Substitutions in an antibody Fv directed at methionine sulfoxide reductase MsrA

A tryptophan, set among tyrosines and close to a cysteine, marked the site addressed on peptide methionine sulfoxide reductase MsrA, an enzyme that repairs oxidized methionine. The binder was an antibody Fv, numbered sequentially along each chain. All structures and outcomes were computed, and none was measured at the bench.

Target sequence: MAKAYFAAGCFWGIQQRFSRLDGVEKTTVGYMGGVTDSPEYESVCTGKTGHAEVVEVDYDSSVIDFGSLLSYFFDWHDPTEVNRQGPDIGTQYRTAIFPQTDKQLSKAEEKINQLSRSGRYSRPIATNIERADNFWPAEDYHQHYLNKRGHGH

Starting design: VH: QVQLVQSGAEVKKPGASVKVSCKASGYFFEAYIINWMRQAPGQGLEWMGWIHVVLGLTTYADKFQGRVTFTLDTSISTAYMELSRLRSDDTAVYYCARVTNRHGVPFDDDQIWGQGTLVTVSS VL: DVVMTQSPLSLPVTLGQPASISCRSSQSLLSLQGFNFLHWYLQKPGQSPQLLIYLASFRFSGVPDRFSGSGSGTDFTLKISRVEAEDVGVYYCMQDLNGAATFGQGTKLEIK

Here is the predicted structure of the unmutated complex.
């Protein structure tokens, strides 16, 4: 079992999407990459904490690899937006990857380079590769929000 | 209690400017985006733009670009909309509305509108 | 510019009967994350607009379950299963997919 951490704007939809992949055993939404301890939704919404909205993905690397998770991550948001995703404005909605190993770091850098050279995007990829020590789980009402309300994609 | 309270009605002549205030209370002002809309008599809603309170970033609808300015006074939790070079077809009710910058998606208590400010432009 | 087109623009309805309002967008409102950035508002006579439905199909807090939203991409529908007197007003769809919003023209619902 391995862990991957992705920020792609609002974490509600991204959690549901990752949770449906074969090889993904658990997903948790939360906050990561900021300077405050024990962040809460309202403090993160100010954009002053430096935290992003992040999905933690627990995956079985024998079933799905980090490279595949990266491909899905880039398919599921616009990685050219800076400190926003669509109508969601603020540093908490930035595109980012939080590698947990040197191998994840190398794969993330390689993927960004490949996509940057591909001509797929009309603007530069803005995805940050960020180091962070702590993932802070969000409040319970955020967890599996779409599933709890019976909405799917 | 969460509220947005707007300044009172105004009567202006063509060519003048108007500045409408929107005072927030009962919530953490910096956690939200303020939208501005208007509605001419007998007409539909028209979006004018928004201001991001913390970042001070603004977006203006193309129709109003160059005539509208959004500003803030965070010390009194107040947003302002100023519309210049007024014309008779700017006669409308102007609304401010709180929209959370969390997900761009309203939670249960996130969508609050001001009461509206009638601006009448006549010679 | 994203153009939002509502139909009908005038909707007379008998109390207790269903009502349906259509909203069409000139561009898809489905984000890459799978959200349809389409919202429905009701403006009752003499009042500020109030949110009914967000993200195409989520009912806002306090909105009766006789209101439902559906659709994806460019075509969206608001349904009222049984119209009550308090439902009178003008209904607007609104999109904000890329942060800049556009309202539909409005649908005036009246009791006939």
């Amino acid at each position: 079992m391995a862990k991957a951490y992705f920020a792609a704007g609002c974490f509600w939809g991204i959690q549901q999407r990752f949770s449906r992949l074969d090889g993904v055993e658990k997903t948790t939404v939360g906050y990561m990459g900021g300077v405050t301890d024990s962040p809460e939704y309202e403090s993160v919404c100010t954009g002053k904490t430096g935290h992003a909205e992040v999905v933690e993905v627990d995956y079985d690397s024998s079933v799905i690899d980090f490279g595949s998770l990266l491909s899905y991550f880039f398919d599921w948001h616009d990685p050219t937006e800076v400190n926003r995703q669509g109508p969601d404005i603020g540093t908490q909605y930035r595109t980012a990857i939080f590698p947990q190993t040197d191998k994840q770091l190398s794969k993330a850098e390689e993927k960004i380079n490949q996509l940057s050279r591909s001509g797929r995007y009309s603007r530069p990829i803005a995805t940050n590769i960020e180091r962070a020590d702590n993932f802070w789980p969000a409040e319970d009402y955020h967890q599996h929000y779409l599933n709890k309300r019976g909405h799917g994609h | 209690q969460v509220q947005l309270v707007q300044s009172g009605a105004e009567v202006k002549k063509p060519g003048a400017s108007v500045k409408v205030s929107c005072k927030a209370s009962g919530y953490f002002f910096e956690a939200y985006i303020i939208n501005w809309m208007r509605q001419a008599p007998g007409q539909g809603l028209e979006w004018m733009g928004w201001i991001h309170v913390v970042l001070g970033l603004t977006t203006y609808a193309d129709k109003f670009q160059g005539r509208v300015t959004f500003t803030l006074d965070t010390s009194i939790s107040t947003a302002y909309m100023e519309l210049s070079r007024l014309r008779s077809d700017d006669t409308a009710v102007y609304y401010c509305a709180r929209v959370t910058n969390r997900h761009g998606v309203p939670f249960d208590d996130d969508q609050i509108w001001g009461q509206g400010t009638l601006v009448t432009v006549s010679s | 510019d994203v153009v939002m087109t509502q139909s009908p623009l005038s909707l007379p309805v008998t109390l207790g009967q269903p009502a349906s309002i259509s909203c069409r967008s000139s561009q898809s409102l489905l984000s890459l994350q799978g959200f349809n950035f389409l919202h429905w508002y009701l403006q009752k006579p003499g009042q500020s607009p109030q949110l009914l439905i967000y993200l195409a199909s989520f009912r806002f807090s306090g909105v009766p379950d006789r209101f439902s939203g559906s659709g994806s991409g460019t075509d969206f529908t608001l349904k009222i299963s049984r119209v009550e007197a308090e439902d009178v007003g003008v209904y607007y769809c609104m999109q904000d997919l890329n942060g800049a919003a556009t309202f539909g023209q409005g649908t005036k619902l009246e009791i006939k």

In the starting model, the third heavy-chain loop lay against target W12 and Y41, while the first light-chain loop reached target R17, H77 and D78. Each round was compared with the baseline, meaning the best design up to that point.

Round 1 combined heavy-chain E30Y and F107W, and predicted target engagement fell sharply. Heavy-chain E30 had formed a salt bridge with target K48, and F107 had nestled among target W12, Y41, Y141 and H142. The variant could not be placed reliably. Loss of the charge pair or crowding by the larger ring may have been responsible, and both substitutions were dropped.

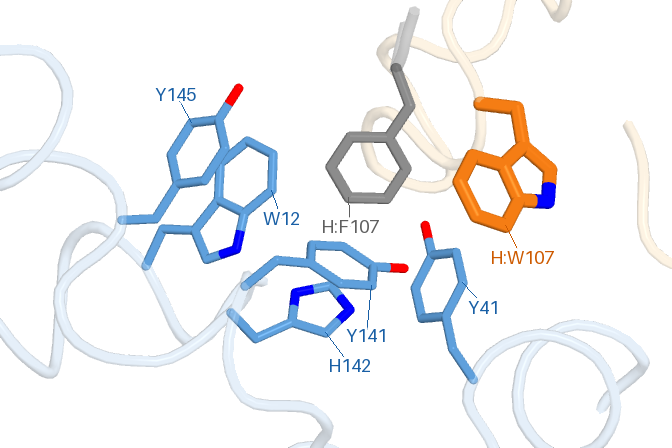
Heavy-chain F107W, overlaid on the earlier pose, with the old side chain gray, the new one orange and target W12, Y41, Y141, H142 and Y145 blue. Throughout, dashed lines are the polar contacts of just the one model drawn; the description keeps to bonds found in a majority of the models.

In round 2, the light-chain S57T variant had a predicted bond with the target about as strong as the baseline's. Serine had hydrogen-bonded to target H151, whereas threonine made no lasting contact, suggesting that this hydrogen bond mattered little. Serine was retained.

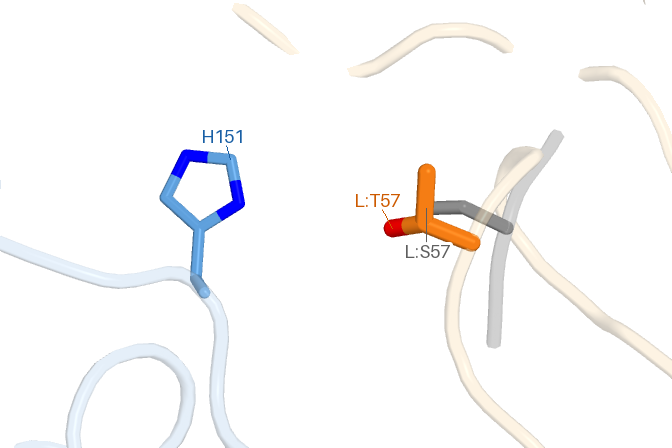
Light-chain S57T beside target H151.

In round 3, heavy-chain T100D strengthened the binder's modelled hold. Threonine had lacked a steady partner, but aspartate hydrogen-bonded to target Y41, whose hydroxyl is a good donor for a carboxylate. Heavy-chain R102 gave up its own bond to that tyrosine, while light-chain Y54 and the backbone of light-chain R59 gained bonds to target R149. This variant became the baseline.

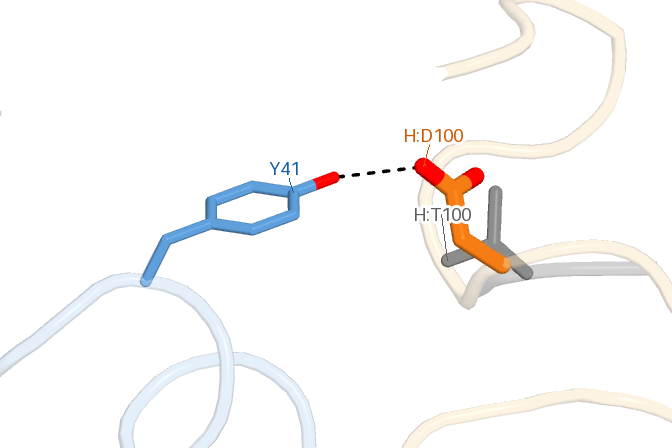
Heavy-chain T100D beside target Y41.

With heavy-chain R102G in round 4, the Fv was predicted to bind less readily. Arginine had lain against target C10, W12, Y41 and Y93 and formed a salt bridge with target E53. Glycine only grazed target P87 and D88. Removing the side chain probably left the aromatic pocket underfilled and its acid unpaired, and the substitution was not kept.

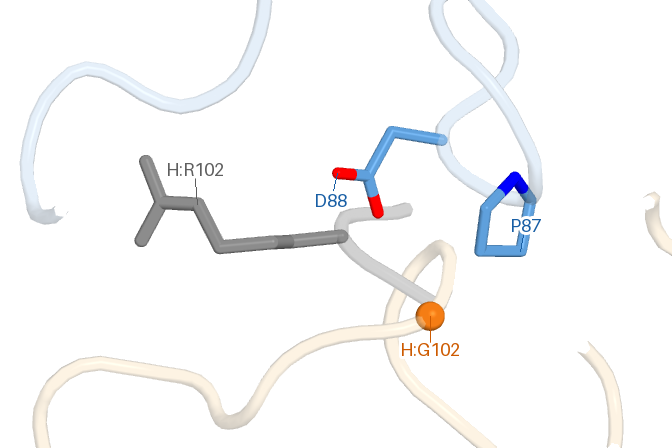
Heavy-chain R102G near target P87 and D88, with the old binder overlaid on the new pose.

Round 5 paired heavy-chain N101F with light-chain L97W and greatly reduced predicted engagement. The asparagine had hydrogen-bonded to the backbone of target C45, and the leucine had brushed target G86 and P87. No dependable binding arrangement emerged for the variant. Either large ring might have lacked room, and neither was carried forward.

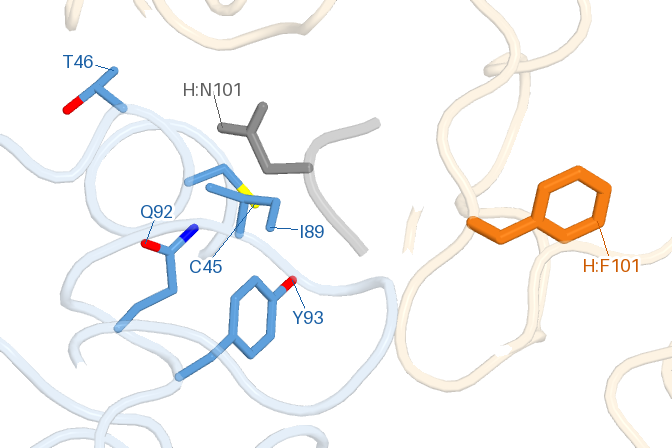
Heavy-chain N101F, overlaid on the earlier pose, among target C45, T46, I89, Q92 and Y93.

In round 6, the light-chain F58L variant had a far stronger predicted bond and became the baseline. Phenylalanine had contacted target L146, R149 and H151, while leucine kept only H151. Hydrogen bonds from light-chain S57 to target H151 and from light-chain R59 to target R149 also disappeared. The smaller side chain may have eased crowding, but the contacts did not explain the gain.

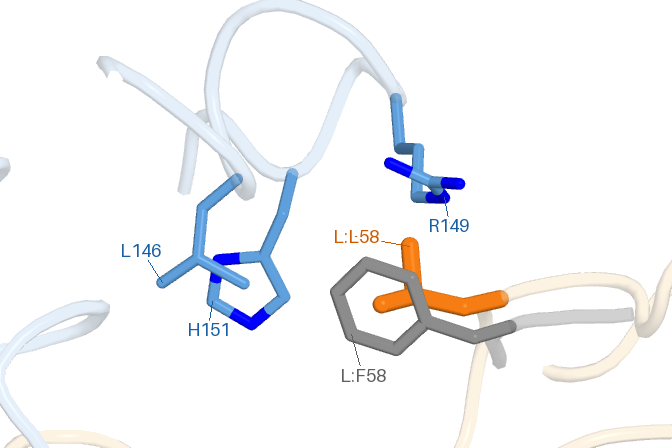
Light-chain F58L with target L146, R149 and H151.

In round 7, heavy-chain R102K with light-chain D96E left the modelled hold essentially unchanged. Lysine preserved the salt bridge to target E53 and the packing against target C10 and W12, consistent with either long, basic residue suiting the pocket. The light-chain glutamate, like the aspartate before it, scarcely reached target P87. The pair was not adopted.

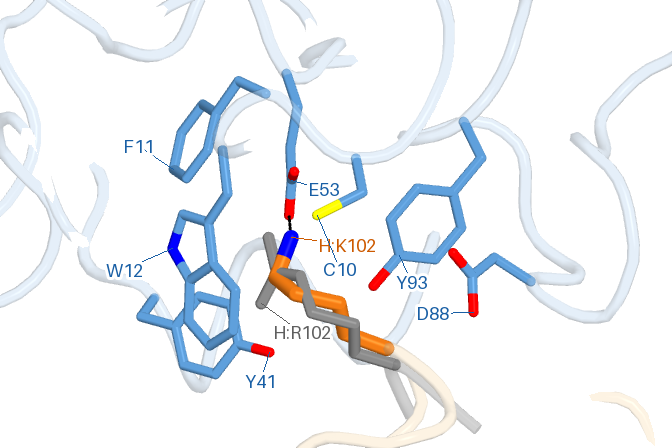
Heavy-chain R102K among target C10, W12, Y41, E53 and Y93.

Carrying light-chain G34T in round 8, the Fv was expected to bind less readily. Glycine had only skimmed target R17 and H151, and threonine added a hydrogen bond to R17. However, neighboring light-chain Q33 lost its bonds to the backbone of target A8, C10 and W76. Glycine, which was retained, probably allowed the loop shape that positioned this glutamine.

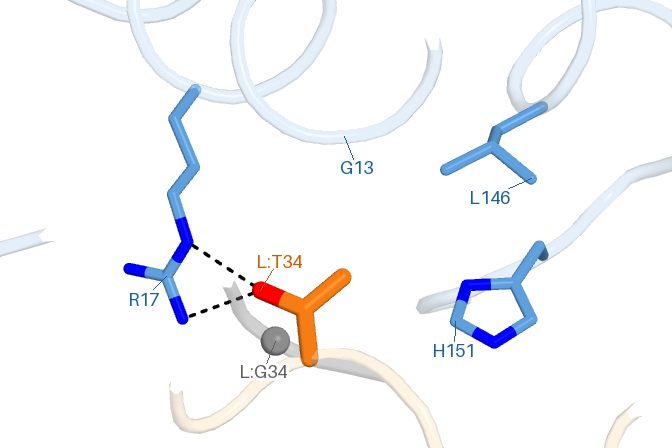
Light-chain G34T with target G13, R17, L146 and H151.

In round 9, heavy-chain F28I gave predicted engagement comparable to the baseline. Packing at this position shifted from target T46 to E42, while heavy-chain A31 and V54 lost contact with target E42 and K48, respectively. This part of the interface appeared to accept either hydrophobic residue, and phenylalanine stayed.

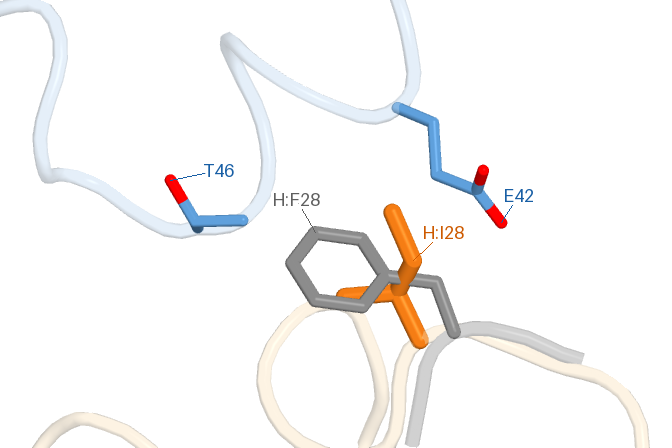
Heavy-chain F28I beside target E42 and T46.

In round 10, the light-chain D96N variant had a stronger predicted bond than the baseline and replaced it. Both side chains made only glancing contact with target P87, so the contacts offered no explanation. Removing a negative charge may have helped near a target loop that also carried the acidic D88.

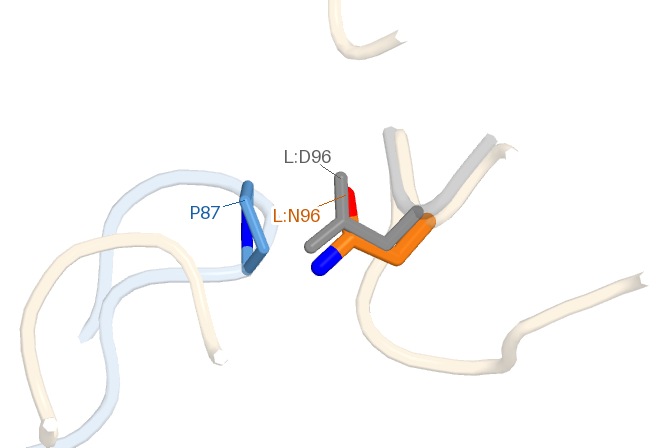
Light-chain D96N beside target P87.

In round 11, heavy-chain F107Y left the computed hold about the same. Tyrosine still rested against target W12, Y41 and Y141, although contact with target H142 was lost. The added hydroxyl formed no evident hydrogen bond to the target, and the baseline stood.

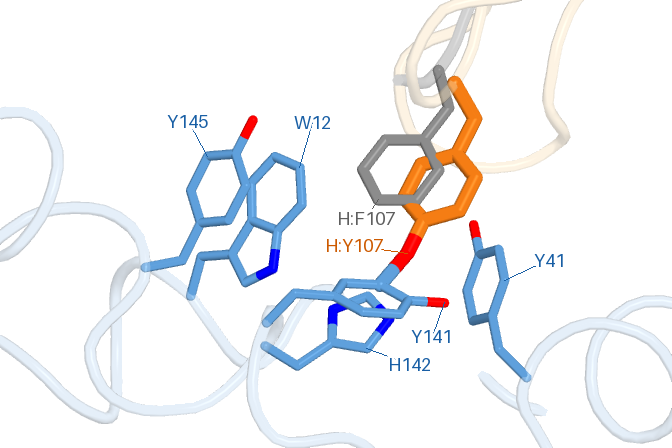
Heavy-chain F107Y among target W12, Y41, Y141, H142 and Y145.

With heavy-chain D100Y in round 12, the Fv was predicted to bind far less readily. Tyrosine still packed against target Y41 but lacked aspartate's hydrogen bond to it. Together with the earlier threonine, this suggested that the position favored a compact, charged acceptor. Aspartate was kept.

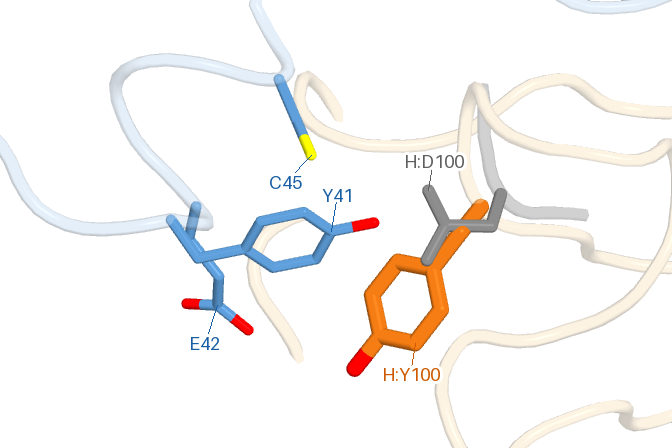
Heavy-chain D100Y with target Y41, E42 and C45.

Round 13 combined heavy-chain N101P and R102K and improved predicted engagement. Proline packed against target C45 in place of asparagine's hydrogen bond to its backbone. Lysine lost arginine's hydrogen bond to target Y41 but kept the pocket contacts and the salt bridge to target E53, and heavy-chain H103 gained a bond to target D88. Proline may have stiffened the loop in a suitable shape, though neither substitution was tested alone. Both entered the baseline.

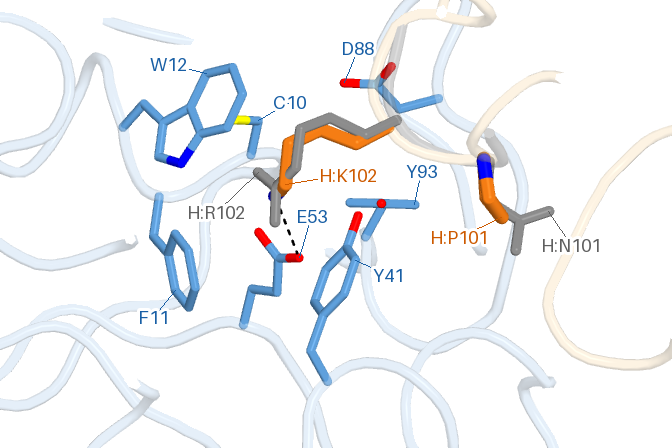
Heavy-chain R102K and N101P with target C10, W12, Y41, E53, D88 and Y93.

In round 14, the variant with light-chain L32H and Q33W had a weaker predicted bond. Histidine reproduced leucine's contacts with target R17, H77 and D78. Tryptophan touched only target Q85, losing glutamine's bonds to the backbone of target A8, C10 and W76. That loss, also seen in round 8, was the likelier cause, although the two effects were not separated. Neither substitution was kept.

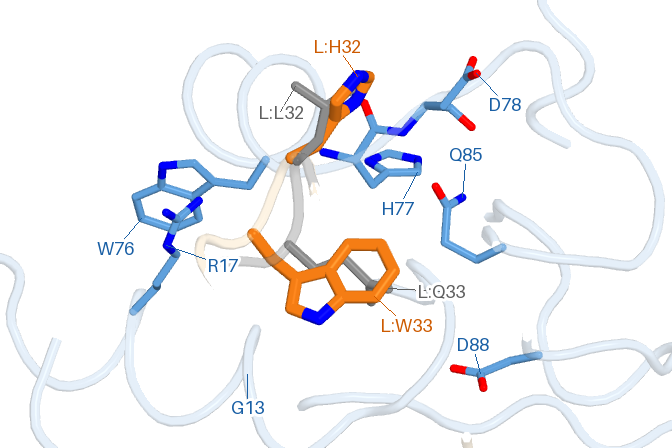
Light-chain Q33W and L32H with target R17, W76, H77, D78 and Q85.

In round 15, heavy-chain A31D made the modelled hold much weaker. Alanine had sat against target E42, whereas aspartate only brushed target T46 and K48. Heavy-chain Y32 lost its hydrogen bond to target E42, and heavy-chain F28 came away from target E42 and T46. Repulsion between the two carboxylates plausibly disrupted this patch, and alanine remained.

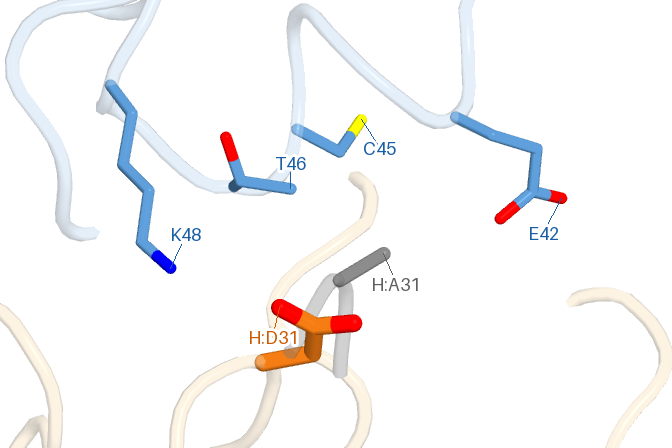
Heavy-chain A31D with target E42, C45, T46 and K48.

With heavy-chain F107I in round 16, the Fv was predicted to bind much as before. Isoleucine kept contact with target W12 and Y41 but not with target Y141, H142 or Y145. Covering the first two rings therefore seemed sufficient, even without an aromatic side chain. The substitution was not adopted.

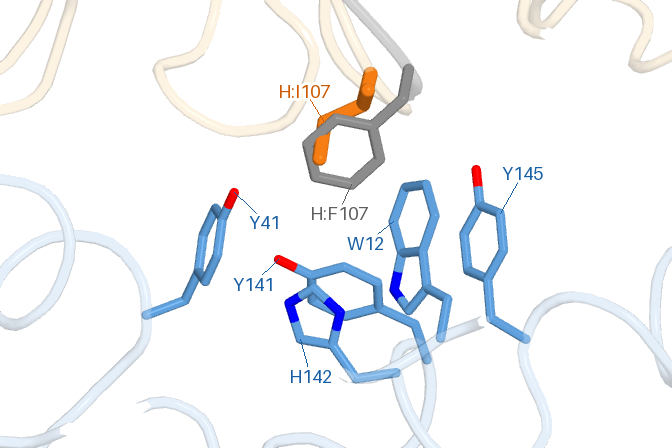
Heavy-chain F107I among target W12, Y41, Y141, H142 and Y145.

The best design overall came from round 13 and carried heavy-chain T100D, N101P and R102K with light-chain F58L and D96N. Its predicted binding was far better than that of the starting design, and its interface was modelled with confidence.

Final design: VH: QVQLVQSGAEVKKPGASVKVSCKASGYFFEAYIINWMRQAPGQGLEWMGWIHVVLGLTTYADKFQGRVTFTLDTSISTAYMELSRLRSDDTAVYYCARVDPKHGVPFDDDQIWGQGTLVTVSS VL: DVVMTQSPLSLPVTLGQPASISCRSSQSLLSLQGFNFLHWYLQKPGQSPQLLIYLASLRFSGVPDRFSGSGSGTDFTLKISRVEAEDVGVYYCMQNLNGAATFGQGTKLEIK

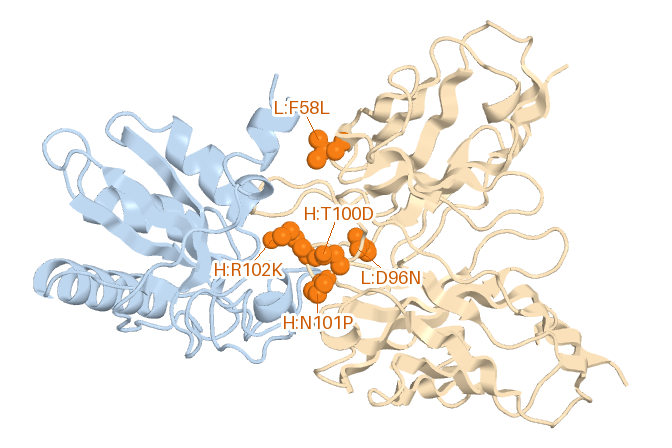
The final complex, with the target pale blue, the binder pale orange and side chains that differ from the start shown as orange spheres.

The predictions favored an interface centered on the third heavy-chain loop. There, position 100 was best served by aspartate bonded to target Y41, and position 102 by a long, basic side chain reaching past target W12 to E53. Proline at heavy-chain 101 was favored together with lysine at 102, while phenylalanine, tyrosine or isoleucine at heavy-chain 107 could cover target W12 and Y41. On the light chain, the models preferred Q33 bonded to the target backbone with glycine beside it at 34, leucine over phenylalanine at 58, and neutral asparagine over an acid at 96.

The predictions disfavored an acid at heavy-chain 31 facing target E42, tyrosine at heavy-chain 100, loss of the side chain at heavy-chain 102, and changes that broke the bonds of light-chain Q33. Every pair of substitutions that introduced a tryptophan also fared worse, suggesting that this site rewarded matched charges and well-placed hydrogen bonds more than added bulk.